Designing a nanobody against a lipocalin-like protein

The target is a bacterial lipocalin-like domain-containing protein.

Target sequence: MADVLNILASNYRTVGENVSLTTGKYVNVDPDVFEGTWSGKYANQKPFSITISNVNGFRAKAKYQYGTTIKYQEVLIKNNGFRVGDSKFVLTKTGTAQVSTVMSDPATGASTLETAYVHQR

Starting nanobody, numbered sequentially along the chain: QLQLQESGPGLVKPSETLSLTCTVSGGSIIIFGYYWSWIRQPPGKGLEWIGHIELGGSTNYNPSLKNRVTISVDTSKNQFSLKLSSVTAADTAVYYCARIDEETDEIDSRGQGTLVTVSS

Folding the sequences together gives this model.
């Protein structure tokens, strides 16, 4: 039997190239828009930050820091956003971004989405 | 195994809103890296992408349908949904929900499909 998932995925990419999804391709970004330390607080009032550096084209280095948790990754920027660790960073306007983080409860295994705004320094 | 299942009315009157829900089981919708997608196949025609939503709320819609489509996610119910307004007979199709891997653009999982007929 033909793999229906592969057939749909092929059509999805074709439709994506003909519709708004092609606007989500990787394109070069302005380093000054992204570079810096972006600081915010979660609902529990504890601070966190994302430091973006070495932006070159659509590539960058991102450091997520929340308490003793530090995640350092090379990231790819698409649609003014990227993922680092369990978080998604999306620029919303100059100097302001939304960070959404998947939080897991170790006792139950349940996941929740926590959203906060961060500001560039 | 992740499973997706479409639900909603199979018959919708012209000019009304088509509303479908995709229920995700065997896994959580609260995960990054995927497009939560709606695709349809009108009778005798090829597949047409309707749009998708990402965790966090970002949406992207087929421009030919853009002003009529709303896709939303309800993380508390592990569901995402489609609303297509102002339907006509041209909107009669088999509707599929699917999870698309963001990095490969391949369908990772899909529903069985549900026929929606637009008719008086």
């Amino acid at each position: 039997m033909a793999d229906v998932l592969n057939i749909l995925a092929s059509n999805y990419r074709t439709v994506g190239e003909n519709v708004s999804l092609t606007t989500g391709k990787y394109v070069n970004v302005d380093p000054d828009v992204f570079e810096g330390t972006w600081s915010g607080k979660y609902a529990n009032q504890k601070p966190f930050s994302i430091t973006i550096s070495n932006v070159n084209g659509f590539r960058a280095k991102a450091k997520y820091q929340y308490g003793t948790t530090i995640k350092y990754q090379e990231v790819l920027i698409k649609n003014n956003g990227f993922r680092v660790g369990d978080s998604k960073f999306v620029l919303t306007k100059t100097g302001t971004a939304q960070v959404s983080t998947v939080m897991s409860d170790p006792a139950t295994g349940a996941s929740t989405l926590e959203t906060a705004y961060v500001h560039q320094r | 195994q992740l499973q997706l299942q479409e639900s909603g009315p199979g018959l919708v009157k012209p000019s009304e809103t088509l509303s479908l829900t995709c229920t995700v089981s065997g896994g959580s919708i609260i995960i990054f890296g995927y497009y939560w997608s709606w695709i349809r196949q009108p009778p005798g025609k090829g597949l047409e992408w309707i749009g998708h939503i990402e965790l966090g709320g970002s949406t992207n819609y087929n421009p030919s349908l853009k002003n009529r489509v709303t896709i939303s996610v309800d993380t508390s119910k592990n569901q995402f949904s489609l609303k297509l307004s102002s339907v006509t007979a041209a909107d009669t199709a088999v509707y599929y929900c699917a999870r698309i891997d963001e990095e490969t653009d391949e369908i990772d999982s899909r529903g069985q499909g549900t026929l929606v007929t637009v008719s008086s």

All structures and binding outcomes here are computed predictions, with no experiment behind them.

Q: Is the first swap, I30R, predicted to weaken binding?

A: Yes, greatly. Ile30, in the binder's CDR1 loop, rests against target Val102, Ser111 and Thr112, whereas the arginine variant has no reliable bound position. A long, charged side chain probably suits this small, uncharged patch poorly. The starting design stays.

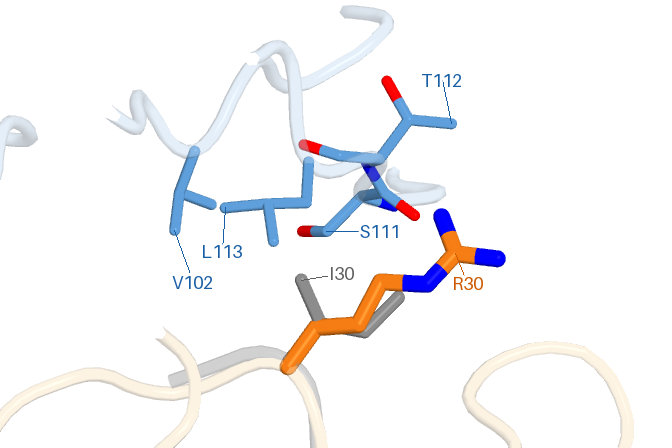
I30R laid onto the earlier pose, with the old side chain gray, the new one orange, and target Val102, Ser111, Thr112 and Leu113 blue. Only one of the repeated predictions is pictured each time, with dashes for its possible hydrogen bonds; the text goes by what most predictions agree on, which may be fewer bonds.

Q: Is complex formation favoured or disfavoured by I30S?

A: Disfavoured in the prediction, so Ile30 stays. Again the binder cannot be placed with confidence. Since both a small polar residue and a large charged one do worse, isoleucine's hydrophobic packing seems to matter.

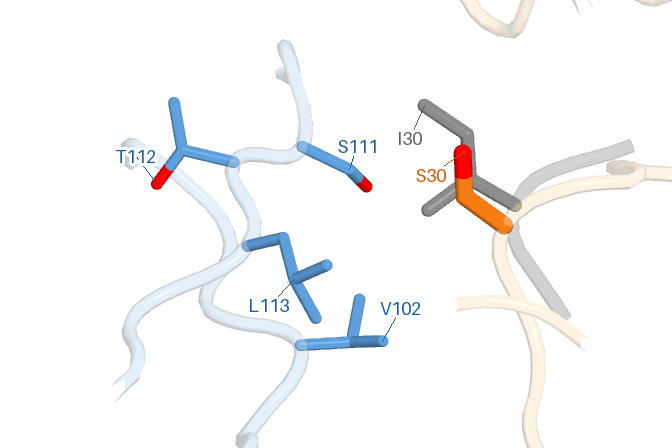
I30S beside target Val102, Ser111, Thr112 and Leu113.

Q: With E103D, does the binder become less sticky toward the target?

A: No, it is predicted to become stickier, and the swap is kept. Both acids at this CDR3 position form a salt bridge with target Arg83, and binder Glu102 now gains a backbone hydrogen bond to target Lys78. The shorter aspartate may let the loop settle better while preserving the charge pair.

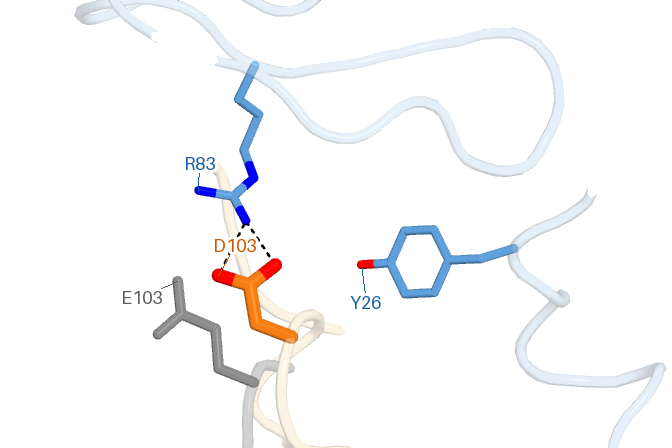
E103D with target Tyr26 and Arg83.

Q: Does F32L damage the interface?

A: No, predicted binding benefits, and Leu32 joins Asp103 in the best design so far. In CDR1, Phe32 lies against target Arg83, Ser87, Lys88, Ser100, Val102 and Leu113. Leucine keeps Ser87, Lys88 and Val102 and adds Asp86. The binder shifts, bringing its Ile30 against target Thr112, while its Tyr35 loses a hydrogen bond to target Lys78 and its Leu47 and Trp49 leave target Asn11 and Tyr12. These mixed changes do not clearly explain the gain.

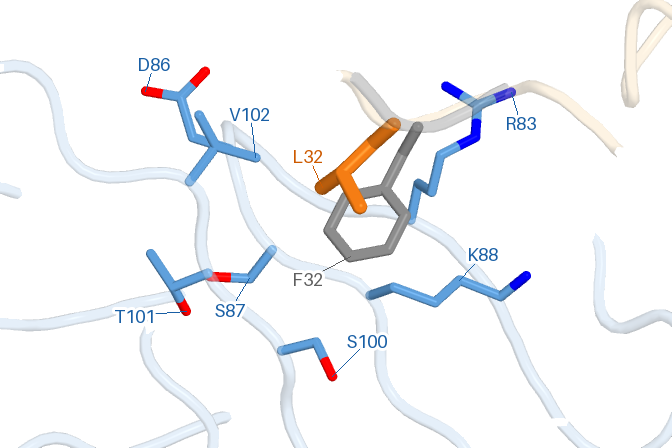
F32L among target Arg83, Asp86, Ser87, Lys88 and Val102.

Q: Do G33L and D103F together improve recognition of the target?

A: No, predicted recognition worsens sharply, and neither is kept. Binder Gly33 only grazes target Arg83, while binder Asp103 pairs with its charge. After the swaps, no dependable pose emerges. Losing the salt bridge or crowding CDR1 could each be responsible.

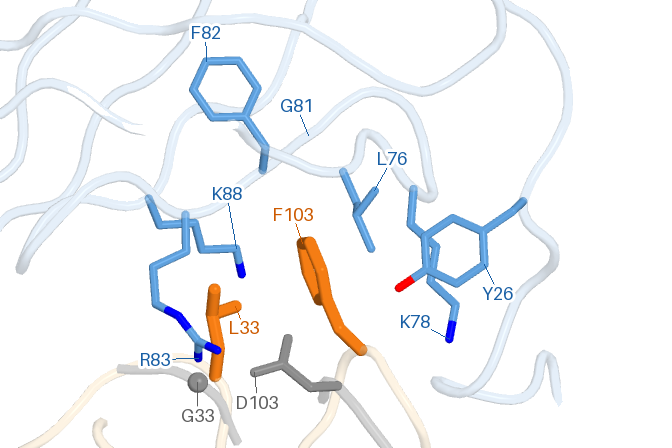
G33L and D103F near target Tyr26, Lys78, Arg83 and Lys88.

Q: Does combining L32M with D105P weaken binding?

A: Yes, modelled binding is weaker, and both are dropped. Met32 occupies much the same site as leucine. In CDR3, Asp105 touches target Thr22 and forms a salt bridge with Lys78, but proline merely brushes target Leu21. The binder moves, its Trp49 meets target Ser20, and its Glu102 loses the backbone bond to Lys78. Releasing that lysine is a plausible cause, though this step cannot separate the swaps.

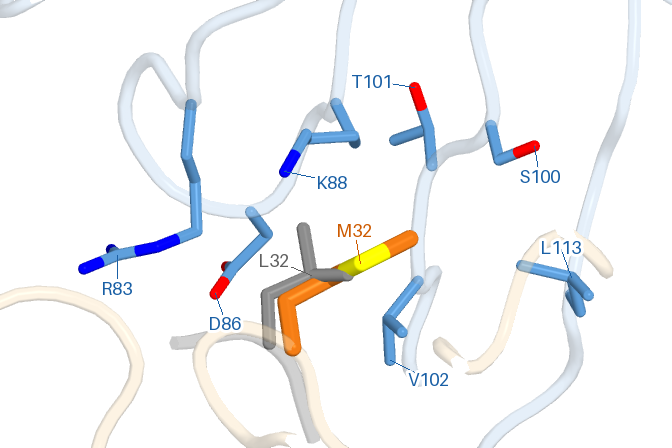
L32M with target Asp86, Lys88, Ser100, Thr101 and Val102.

Q: Is complex formation favoured or disfavoured by L32G with Y35L?

A: Strongly disfavoured in the prediction, so the best design so far stands. Binder Leu32 sits against target Asp86, Ser87, Lys88 and Val102, and binder Tyr35 lightly touches target Thr23, Lys78 and Asn79. The variant's placement is uncertain. Glycine removes a packing side chain and leucine removes tyrosine's ring and hydroxyl, and either loss may matter.

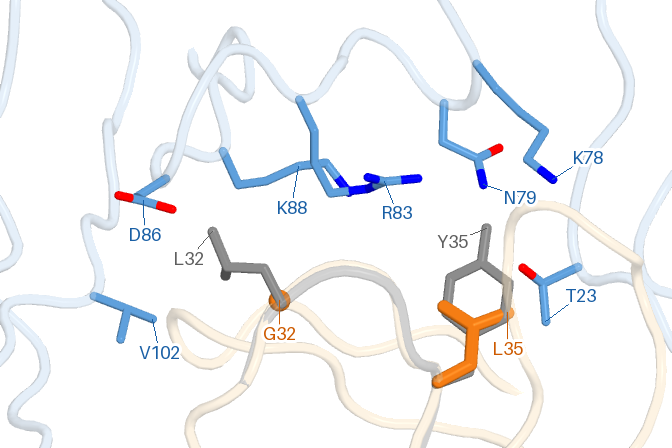
L32G and Y35L laid onto the earlier pose, near target Thr23, Asn79, Lys88 and Val102.

Q: With G33W and Y35R, does the binder become less sticky?

A: Yes, it is predicted to be far less sticky, and both are discarded. The original CDR1 residues touch the target only lightly, and their replacements yield no trustworthy pose. Tryptophan may not fit where glycine sits beside target Arg83, and arginine may be repelled by target Lys78.

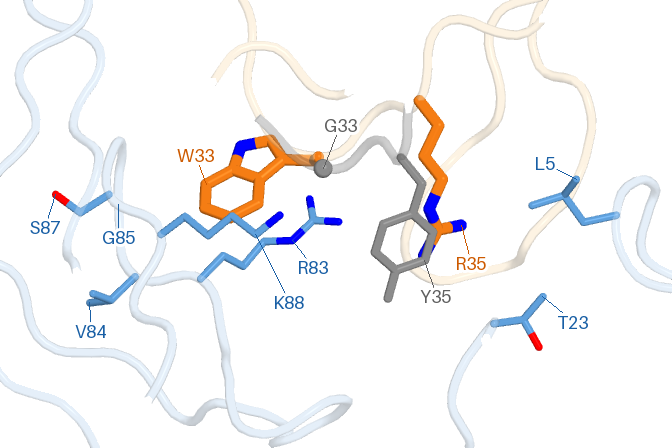
G33W and Y35R with target Thr23, Arg83, Ser87 and Lys88.

Q: Does I100V damage the interface?

A: No, binding is expected to hold, but without a gain Ile100 stays. This CDR3 isoleucine leans on target Leu21, while the shorter valine makes no lasting contact. The binder shifts and its framework Trp49 meets target Tyr12, which may offset the loss.

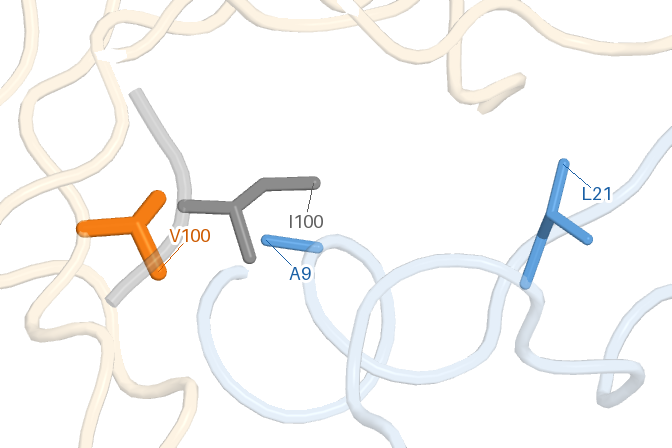
I100V near target Ala9 and Leu21.

Q: Do L32W and I107L improve recognition of the target?

A: No, predicted recognition is about the same, and neither is adopted. Binder Trp32 gives up target Asp86 and Val102 but reaches Arg83, Ser100 and Leu113, hydrogen bonding to the Ser100 backbone. In CDR3, residue 107 trades target Leu21 for Tyr12. The repositioned binder gains framework contacts with target Asn11 and Asn18, but its Ile30 leaves target Thr112 and its Asp105 loses the bridge to target Lys78. Gains and losses may cancel.

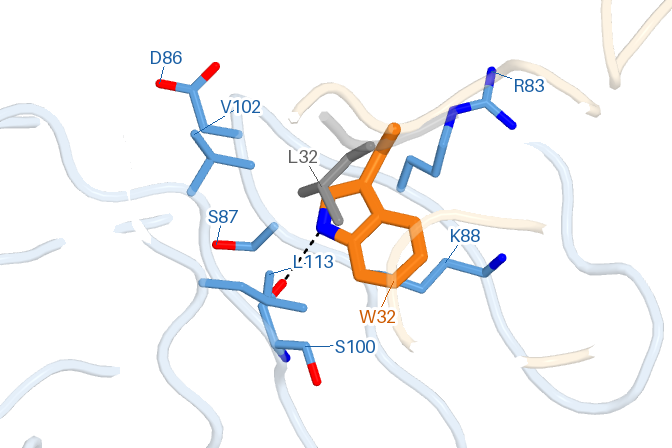
L32W among target Arg83, Ser87, Lys88, Ser100 and Leu113.

Q: Does I31V with L55G weaken binding?

A: Yes, computed binding weakens, so the pair is set aside. Binder residue 31 has no stable target contact in either form. In CDR2, Leu55 makes a hydrophobic contact with target Leu113 that glycine all but loses. As the binder moves, its Ile30 leaves target Val102 and Ser111, and its Leu32 leaves target Asp86. Leu55 may help hold CDR1 in place, although its swap is not tested alone.

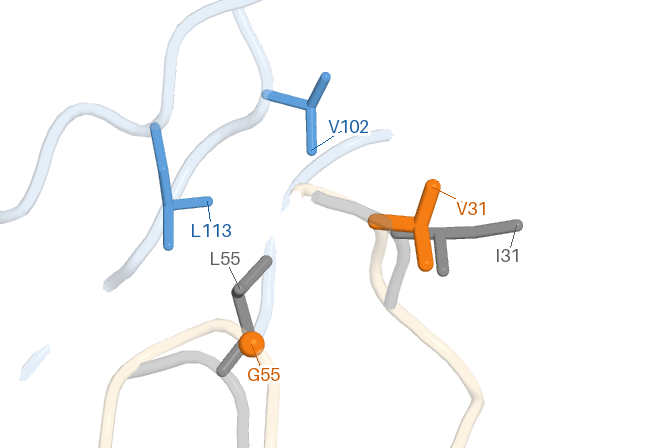
I31V and L55G with target Val102 and Leu113.

Q: Is complex formation favoured or disfavoured by I107V?

A: Neither, as predicted formation is about the same, and Ile107 remains. Binder Ile107 rests on target Leu21, whereas valine, in a shifted pose, only skims target Tyr12. That particular contact appears dispensable.

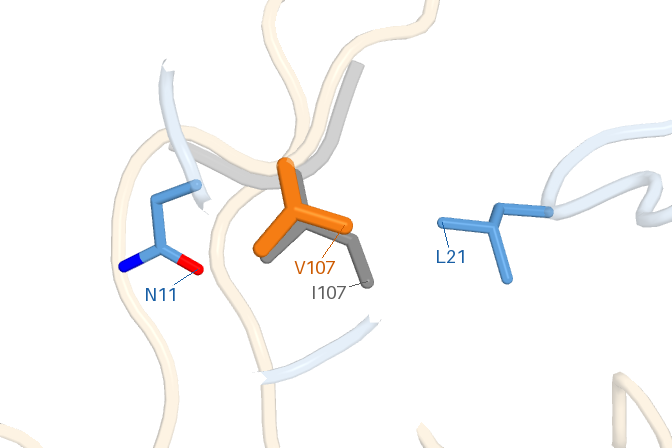
I107V near target Asn11 and Leu21, with the old binder laid onto the new pose.

Q: With I31V and S58I, does the binder become less sticky?

A: No, it is predicted to become stickier, and both swaps enter the best design so far. Binder Val31 again has no lasting contact. In CDR2, Ser58 has none either, but isoleucine reaches target Val90 and Gln98. The pose adjusts, adding a hydrogen bond from binder Tyr35 to target Asn79 and a backbone one from binder Gly56 to target Gln98. New nonpolar packing is a likely explanation, though a contribution from Val31 cannot be excluded.

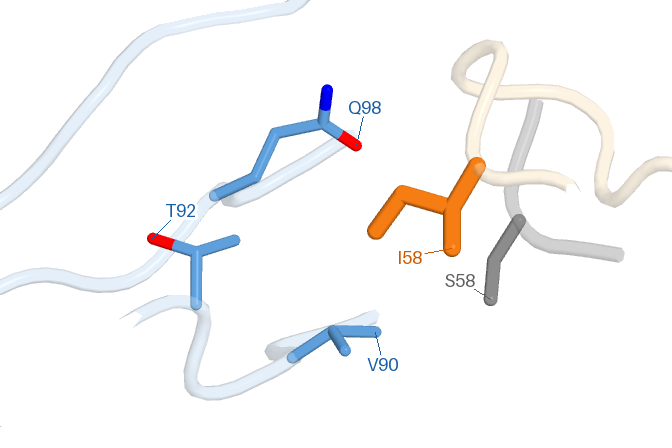
S58I beside target Val90, Thr92 and Gln98.

Q: Does D105K damage the interface?

A: Yes, predicted binding suffers badly, and Asp105 stays. The aspartate forms a hydrogen bond with target Thr23 and a salt bridge with target Lys78. Lysine instead puts a positive charge beside Lys78, probably turning attraction into repulsion. The binder shifts, its Tyr35 loses the bond to target Asn79, and its Trp49 leaves target Thr22.

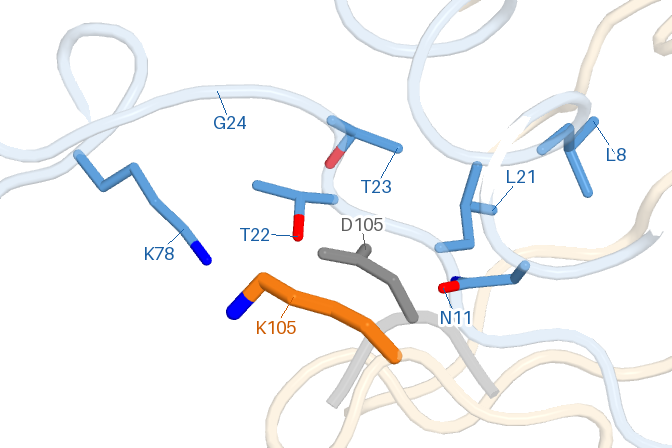
D105K near target Thr22, Thr23 and Lys78.

Q: Do L32F and G33Q improve recognition of the target?

A: No, modelled recognition is much worse, and neither is kept. Binder Phe32 exchanges target Asp86 for Ser100 and Leu113, and binder Gln33 presses on target Arg83, which glycine only grazes. In the altered pose, binder Glu102 loses its packing against Arg83 and binder Trp49 leaves target Thr22. Phenylalanine already trails leucine in an earlier step, and glutamine may add to the harm by crowding Arg83.

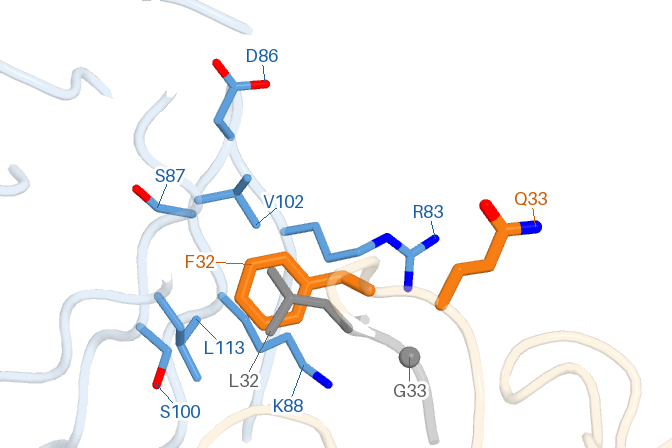
L32F and G33Q among target Arg83, Lys88, Ser100, Val102 and Leu113.

The best design overall carries I31V, F32L, S58I and E103D. It is predicted to bind far better than the starting nanobody, with a confidently modelled interface.

Final sequence: QLQLQESGPGLVKPSETLSLTCTVSGGSIIVLGYYWSWIRQPPGKGLEWIGHIELGGITNYNPSLKNRVTISVDTSKNQFSLKLSSVTAADTAVYYCARIDEDTDEIDSRGQGTLVTVSS

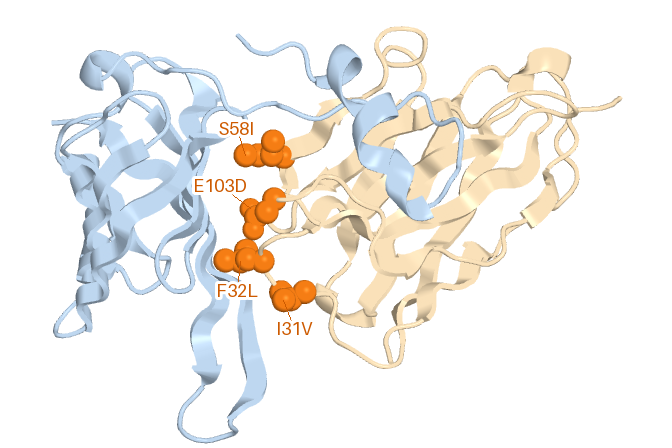
The whole final complex, with the target pale blue, the binder pale orange, and side chains that differ from the start as orange spheres.

Against this target, the predictions favour acidic side chains facing its basic residues: binder Glu54 at target Lys88, Glu102 at Arg83 and Lys88, Asp103 at Arg83, and Asp105 at Lys78. Around these they favour hydrophobic packing, with binder Ile30 and Leu32 on target Val102, Leu55 on Leu113, and Ile58 on Val90 and Gln98. Binder Tyr35 and Gly56 add hydrogen bonds, while framework Leu47 and Trp49 cover target Val19, Leu21 and Thr22. Binder positions 100 and 107 each tolerate valine.

The predictions argue against arginine or serine at binder position 30 and a positive charge at 105. On evidence from paired swaps only, they also discourage enlarging Gly33, replacing Tyr35, removing the acid at 103, or cutting Leu32 or Leu55 down to glycine.